# Side-chain changes in a minibinder against a DUF1579 protein

The target was a bacterial DUF1579 domain-containing protein.

Target sequence: MSAPTLLIDAQGSWAGESVLYLPWMPEEADQVQKSHSRMTVEIDRQNAFALVRYTWSYQGEEQDGTMLICGETAGWSDSMHQKGEVMSLKGADANLLGKYAMEGHPEWGWRIRFSRDGEDLLMEMFNISPEGEEMPAVHAVYRR

Starting binder: SALEEIKELLKKIKKADDDNDDEKLEELIEEAYEFVRKTKDIPLQVVEIFMFIVRKIYDKRHR

This is the structural model for those sequences.
């Protein structure tokens, strides 16, 4: 298996804006949080995996995320979303699905999807409820 | 621990909802929002599970 073609074609350094959605916040003004974001995409010499690194910030605190994306598997760790844990995801064509849970409660899903819109690189993430409802969690748009 | 506190608060909220105790439920939901605003030791994904459940209960009662 090789790295997703979309990420092979996205190799390099990117800059843009990351939007974090917190729809459960009581104040509407707090439900959409924007920050400057940088992303790098590195592909190994055998085109087997992509190493994606990105930055963002939350209320003045810098945050980092890292993904190792292979053909149909990936690992993701974000300094705020997991705080030192690694999430396993599976999927093809840069459309990755993982699971997480709070002990004693049903599993939730998490989707990470990369895509291109013209010259822009998009990184989108979604929370997926146990009932299957997908809700935007992160929407980041990058340019080279 | 902050994780045990959030789990215990969720149990109380679910019980108040099951009992149709509107006054207690409002108190507990406000406590939940305050807890989340103050707590930085829990992974955001865990906070989101908790708050999505709480928000669903809140929205059900305010429709």
């Amino acid at each position: 298996m090789s790295a997703p073609t979309l990420l092979i074609d996205a190799q390099g350094s990117w800059a843009g804006e990351s939007v974090l959605y917190l729809p459960w916040m009581p104040e509407e003004a707090d439900q959409v949080q924007k920050s400057h974001s940088r992303m790098t995409v590195e592909i190994d010499r055998q085109n087997a995996f992509a190493l994606v690194r990105y930055t963002w910030s939350y209320q003045g605190e810098e945050q980092d995320g890292t993904m190792l994306i292979c053909g149909e598997t990936a690992g993701w760790s974000d300094s705020m979303h997991q705080k030192g844990e690694v999430m396993s995801l599976k999927g093809a064509d840069a459309n990755l699905l993982g699971k997480y849970a709070m002990e004693g409660h049903p599993e939730w899903g998490w989707r990470i999807r990369f895509s291109r819109d013209g010259e822009d690189l998009l990184m989108e993430m979604f929370n997926i409820s146990p009932e299957g409802e997908e809700m935007p969690a992160v929407h980041a748009v990058y340019r080279r | 621990s902050a994780l045990e506190e959030i789990k215990e608060l969720l149990k109380k909220i679910k019980k108040a909802d099951d009992d149709n105790d509107d006054e207690k439920l409002e108190e507990l939901i406000e406590e939940a929002y305050e807890f989340v605003r103050k707590t930085k030791d829990i992974p955001l994904q865990v906070v989101e599970i908790f708050m999505f459940i709480v928000r669903k209960i809140y929205d059900k009662r305010h429709r």

All structures and binding effects were computed rather than measured, and may be mistaken.

## R37Y and D41S

The starting binder served as the first template. Its Arg37 formed a salt bridge with target Asp30, and its Asp41 grazed target Lys83. Judging by the prediction, R37Y with D41S was a large loss for binding. The mutant docked differently, with Tyr37 brushing target His105 and Ser41 brushing target Trp108. Losing the salt bridge may have helped unseat it.

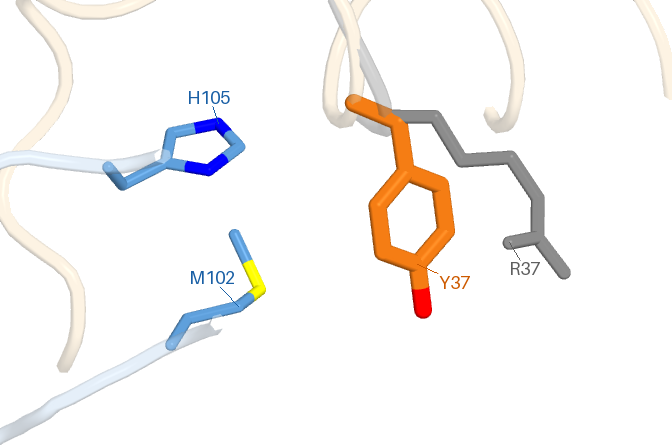
R37Y near target Met102 and His105, with the old binder laid onto the new pose (old side chain gray, new orange, target residues blue). Each close-up shows one of several predicted models, with close polar atoms joined by dashes; the discussion ignores those that don't recur across predictions.

## L44I and Q45V

Binder Leu44 and Gln45 made backbone hydrogen bonds with target His81, and lay against target Leu20 and Trp110, respectively. Predicted binding after L44I and Q45V was greatly reduced. The mutant could not be placed reliably on the target. Both new side chains branch at the beta carbon and may have crowded the paired backbones.

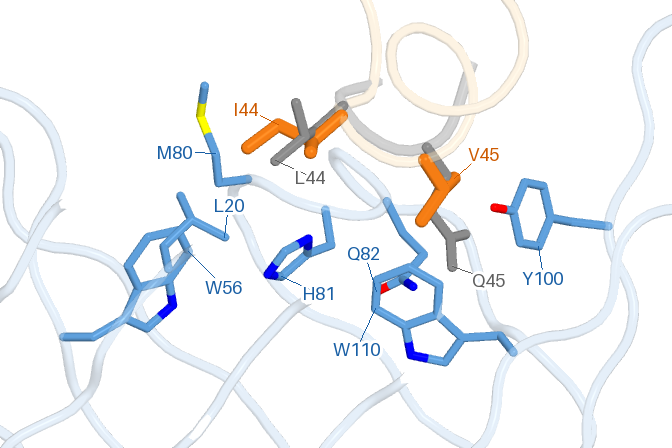
L44I and Q45V with target Leu20, Met80, His81, Tyr100 and Trp110.

## I6V and I42V

Binder Ile6 had no persistent target contact, and Ile42 only skimmed target Lys83. If tested, the mutant with valine at both positions was expected to come out about level with the template. Val6 just reached target Met102, and Val42 still skimmed Lys83. These peripheral positions could apparently spare a methyl group, but the changes were not kept.

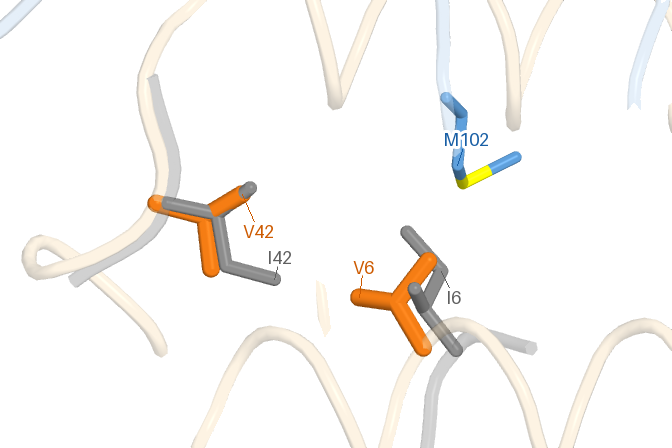
I42V and I6V with target Met102.

## Q45I and R55F

Binder Gln45 hydrogen-bonded to target His81 and Gln82, while Arg55 bonded to the backbone of target Pro23 and rested on Trp24. When Q45I and R55F were examined, computed binding was sharply diminished. Ile45 still lay against target His81, Tyr100 and Trp110, and Phe55 against target Trp24, but those hydrogen bonds were gone. Nonpolar contact alone probably could not replace them.

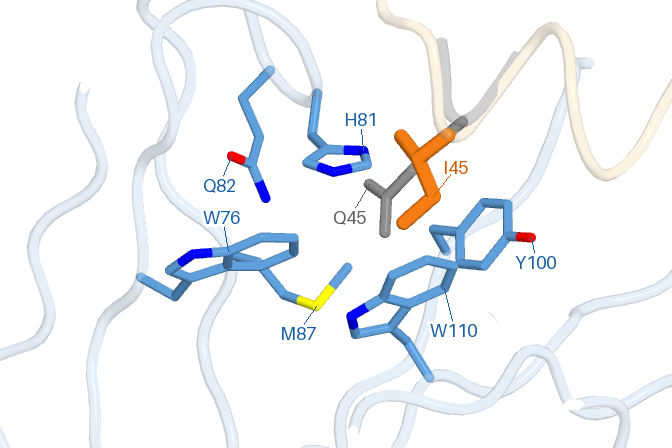
Q45I with target His81, Gln82, Tyr100 and Trp110.

## D41Q and K56Y

Binder Asp41 and Lys56 made glancing contact with target Lys83 and Glu131, respectively. In predicted binding, the D41Q/K56Y mutant underperformed the template. Gln41 stayed near target Lys83, while Tyr56 found no lasting partner. Each change removed a charge near an opposite one, possibly weakening electrostatic attraction.

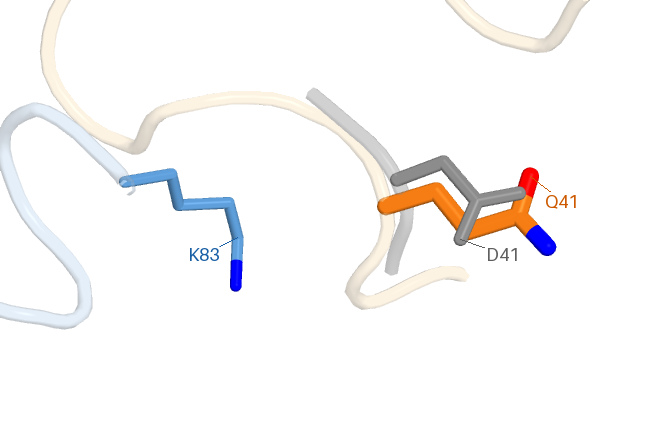
D41Q beside target Lys83.

## I42V and P43F

In the loop before the binder's third helix, Ile42 grazed target Lys83, and Pro43 sat against target Gln82 and Lys83. The I42V/P43F mutant was expected to bind far more weakly than the template. No dependable binding arrangement emerged. Since I42V had been tolerated earlier, the likelier cause was replacing the compact, rigid proline with a bulky aromatic residue.

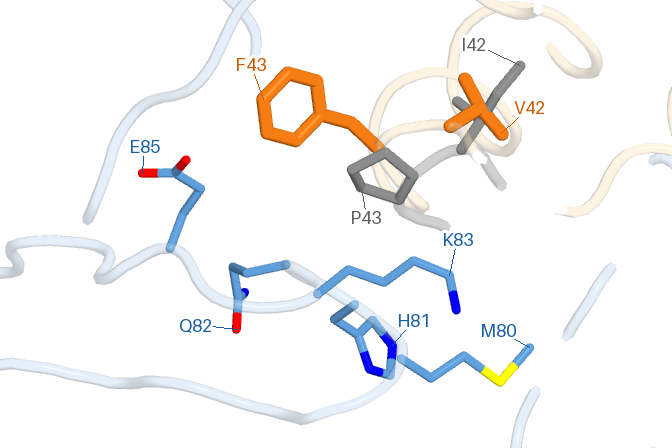
P43F and I42V with target His81, Gln82 and Lys83, the mutant laid onto the template's pose.

## Q45M and E48Y

Binder Gln45 lay among target His81, Tyr100 and Trp110, while Glu48 touched target Trp24 and hydrogen-bonded to Asn127. On the computed evidence, Q45M with E48Y was a gain for binding, and this mutant became the template.

Met45 kept the backbone bond to target His81 and extended its contacts to target Trp76 and Met87. Tyr48 nestled against target Trp24, His81, Tyr100, Trp110 and Asn127, and hydrogen-bonded to His81. This largely aromatic pocket probably suited a flexible nonpolar chain and a phenol ring better than an amide and a carboxylate, although neither change was tried alone.

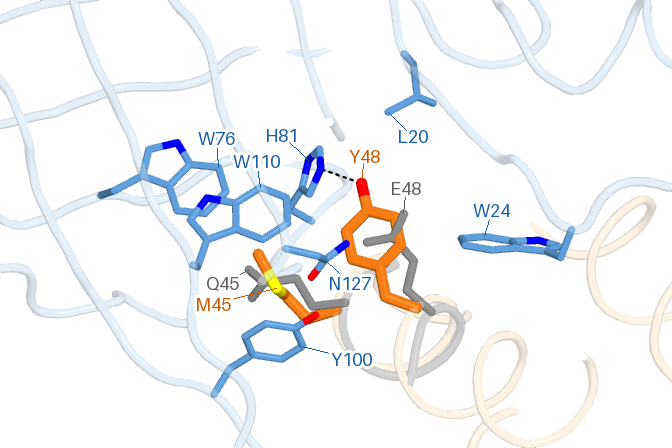
Q45M and E48Y with target Trp24, Trp76, His81, Tyr100 and Trp110.

## D41G and Y48F

Binder Asp41 lightly touched target Lys83, and Tyr48 occupied the aromatic pocket, bonded to target His81. After D41G and Y48F, modelled binding was much reduced. The binder shifted, bringing Phe48 onto target Tyr100 and Met102 and Gly41 near target Trp108. Either the missing hydroxyl or a more flexible loop could have been responsible.

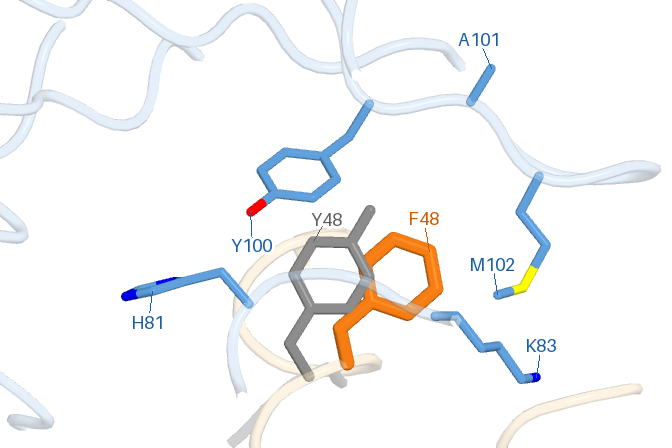
Y48F with target His81, Tyr100 and Met102, the old binder laid onto the new pose.

## P43A and I49Y

Binder Pro43 contacted target Gln82 and Lys83, while Ile49 covered target Tyr100, Ala101, Met102 and Trp108. The P43A/I49Y mutant was predicted to fall behind the template in a binding test. Both positions kept their partners, and Tyr49 added hydrogen bonds to the target backbone at His105 and Pro106. However, binder Lys7 lost its salt bridge to target Glu103, and Val47 left target Trp24. Accommodating the larger ring may have disturbed the fit elsewhere.

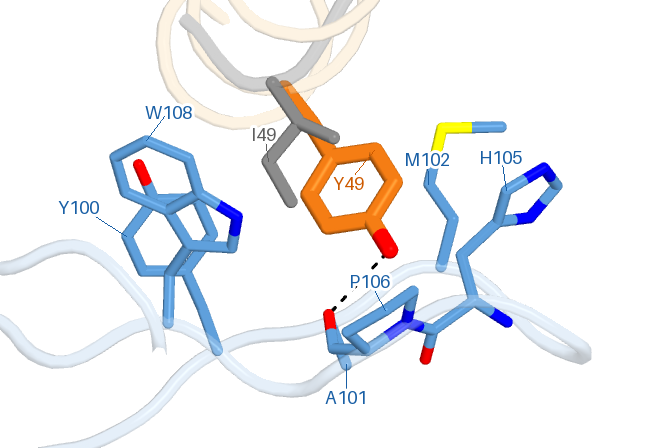
I49Y with target Tyr100, Met102, His105, Pro106 and Trp108.

## D41Y and M45T

Binder Asp41 skimmed target Lys83, whereas Met45 reached into the pocket as far as target Trp76 and Met87. With D41Y and M45T in place, predicted binding was severely diminished. Tyr41 remained peripheral. Thr45 hydrogen-bonded to the backbone of target His81 but lost touch with Trp76, Met87 and Trp110, suggesting that it was too short for the pocket.

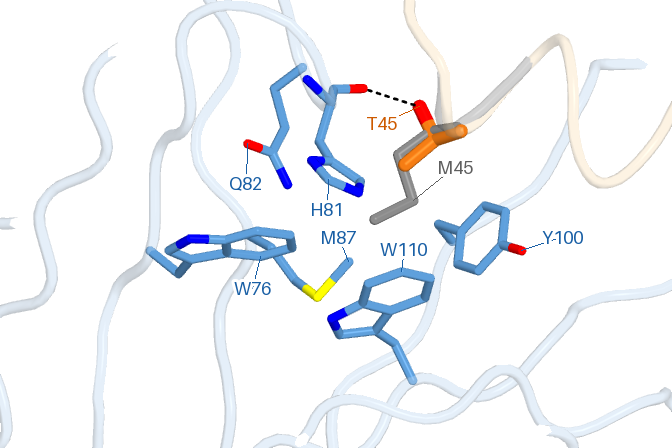
M45T with target Trp76, His81, Met87 and Trp110.

## P43N and V47F

Binder Pro43 rested on target Gln82 and Lys83, and Val47 on target Trp24. The computed binding of the P43N/V47F mutant fell short of the template's. Asn43 retained the loop contacts and Phe47 spread across target Leu22, Trp24 and Met25, while binder Phe52 parted from target Pro23. These contacts did not clearly explain the decline, though proline's rigidity may have been missed.

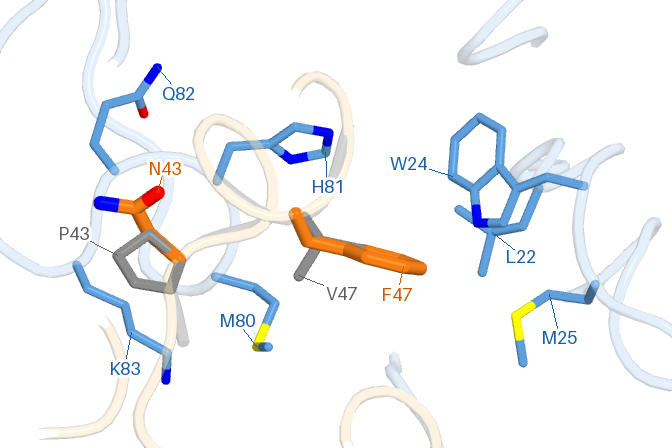
P43N and V47F with target Leu22, Trp24, Met25, Gln82 and Lys83.

## Y48F and F52V

Binder Tyr48 bonded to target His81, and Phe52, a helical turn away, contacted target Pro23, Trp24, Trp108, Asn127 and Met135. Compared with the template, the Y48F/F52V mutant was expected to bind much more weakly. Val52 reached only target Trp108, and Phe48 moved toward the former partners of Phe52. The remaining ring apparently could not serve both sites.

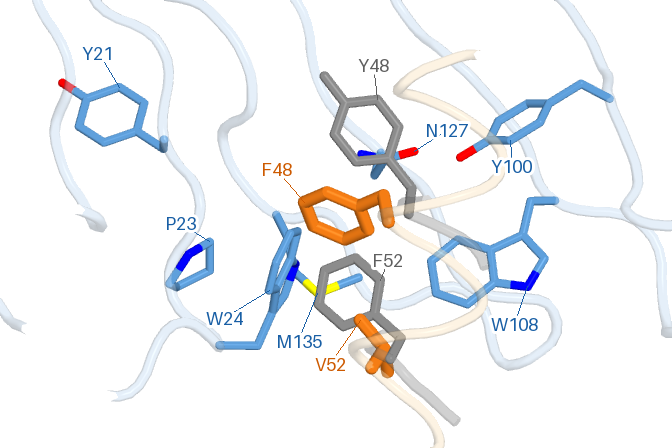
Y48F and F52V with target Pro23, Trp24, Trp108 and Met135.

## Y33S and K56R

In the template, Tyr33 lay against target Pro26, and Lys56 formed a salt bridge with target Glu131. As modelled, Y33S with K56R was a heavy loss for binding. Arg56 preserved the bridge, but Ser33 had no consistent contact with the target. Losing the aromatic ring against proline was therefore the more plausible cause.

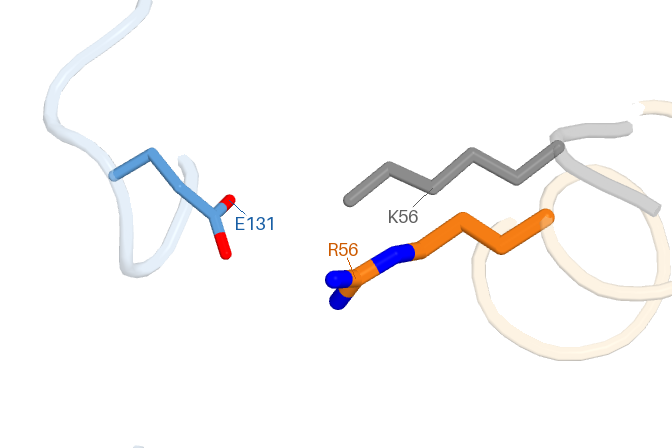
K56R beside target Glu131.

## R37E and L44H

Binder Arg37 touched target Met25, while Leu44 fitted against target Leu20, Tyr58, Met80 and His81. Following R37E and L44H, predicted binding was steeply reduced. The mutant had no well-defined position on the target. A polar ring in a largely nonpolar site, or a new negative charge near target Asp30, might have dislodged it.

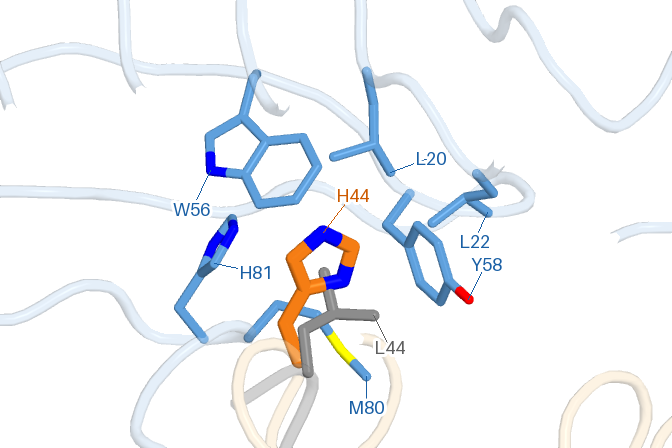
L44H with target Leu20, Tyr58, Met80 and His81, the mutant laid onto the template's pose.

## L10A and Y48F

Binder Leu10 brushed target Met102 and His105, and Tyr48 hydrogen-bonded to target His81. If tested, the L10A/Y48F mutant was expected to come out behind the template. Ala10 made no lasting contact, and Phe48 stayed in the pocket without the hydrogen bond. This suggested a role for the hydroxyl, although shortening Leu10 could also have loosened the binder's fold.

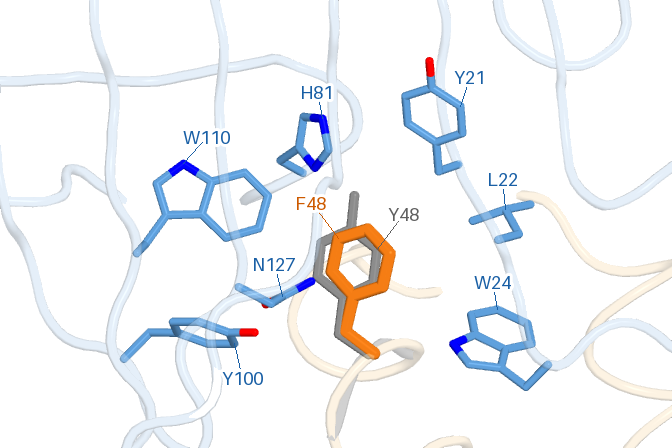
Y48F with target Leu22, Trp24, His81, Trp110 and Asn127.

## Y48F and F52M

Binder Tyr48 and Phe52 shared target Trp24, with the former also engaging target His81 and the latter Pro23. When Y48F and F52M were examined together, modelled binding was greatly diminished. Phe48 withdrew from target His81, Tyr100 and Trp110, and Met52 held only target Trp108 and Met135. A flexible chain seemed a poor substitute for the flat ring at position 52.

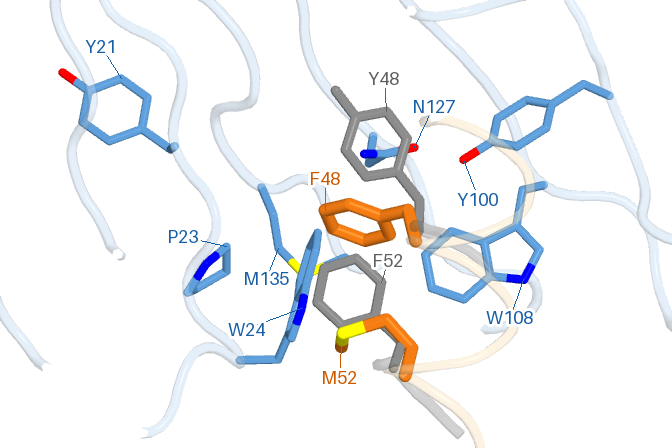
Y48F and F52M with target Pro23, Trp24, Trp108 and Met135.

## K40N and L44H

Binder Lys40 formed a salt bridge with target Glu61, and Leu44 contacted target Leu20, Tyr58, Met80 and His81. The K40N/L44H mutant underperformed the template in predicted binding. Both positions kept their backbone hydrogen bonds, but Asn40 lost the bridge, and His44 lost target Leu20 and Tyr58. The backbone bonds apparently needed support from suitable side chains.

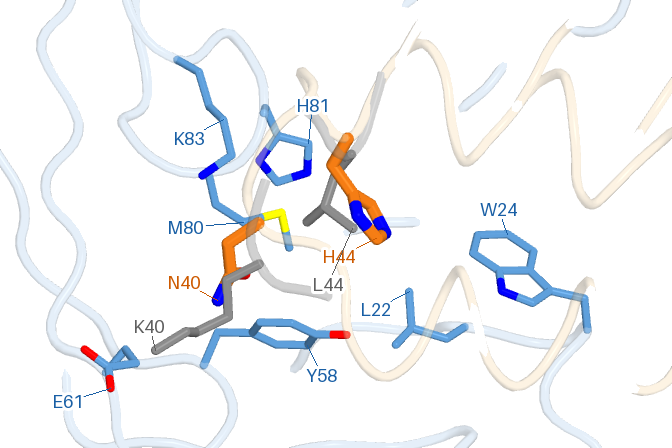
L44H and K40N with target Tyr58, Glu61, Met80, His81 and Lys83.

## K40R and F50T

Binder Lys40 paired with target Glu61, while Phe50 scarcely reached target Met102. The K40R/F50T mutant was expected to bind more tightly than the template, and both changes were kept. Arg40 preserved the salt bridge and also lay against target Tyr58 and Gln59. Thr50 remained marginal, and binder Lys7 exchanged its bridge to target Glu103 for contact with Met102. Arginine's broad guanidinium group may have helped, but its effect was not separated from that of F50T.

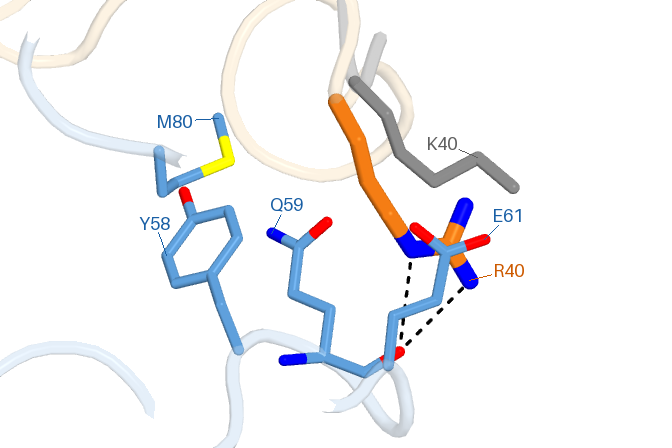
K40R with target Tyr58, Gln59, Glu61 and Met80.

## The design with K40R, Q45M, E48Y and F50T

This last mutant was the best overall, with predicted binding far better than that of the starting binder.

Final sequence: SALEEIKELLKKIKKADDDNDDEKLEELIEEAYEFVRKTRDIPLMVVYITMFIVRKIYDKRHR

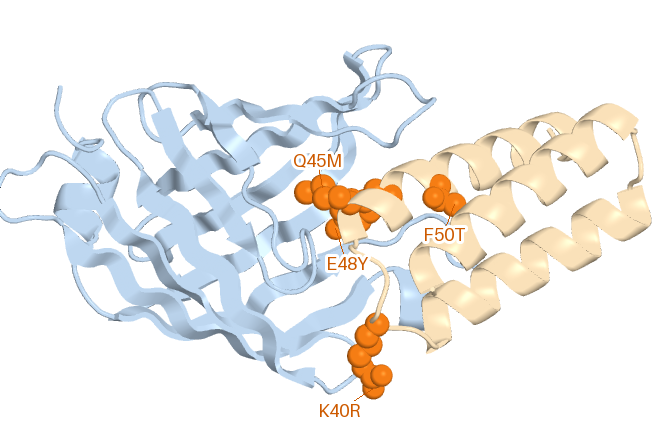
The final complex, with the target pale blue, the binder pale orange and side chains that differ from the start as orange spheres.

The predictions favored an interface built on the binder's third helix. Leu44 and the long, unbranched Met45 filled nonpolar sites while their backbones bonded to target His81. Tyr48 brought both a ring and a hydroxyl to the aromatic pocket, Ile49 covered target Tyr100 and Met102, and Phe52 set a ring against target Trp24 and Trp108. Outside this helix, the favored binder had an aromatic residue at position 33, arginine at 37, a long positive side chain at 40 facing target Glu61, and proline at 43.

The predictions disfavored mutants with isoleucine or histidine at binder position 44, beta-branched residues at 45, phenylalanine at 48, aromatic rings at 47 or 49, or replacements for Pro43 or Phe52. Because changes came in pairs, these preferences remained inferences. Added contacts alone did not ensure better predicted binding, and the gains came where the pocket or its rim was filled more fully while the backbone hydrogen bonds stayed intact.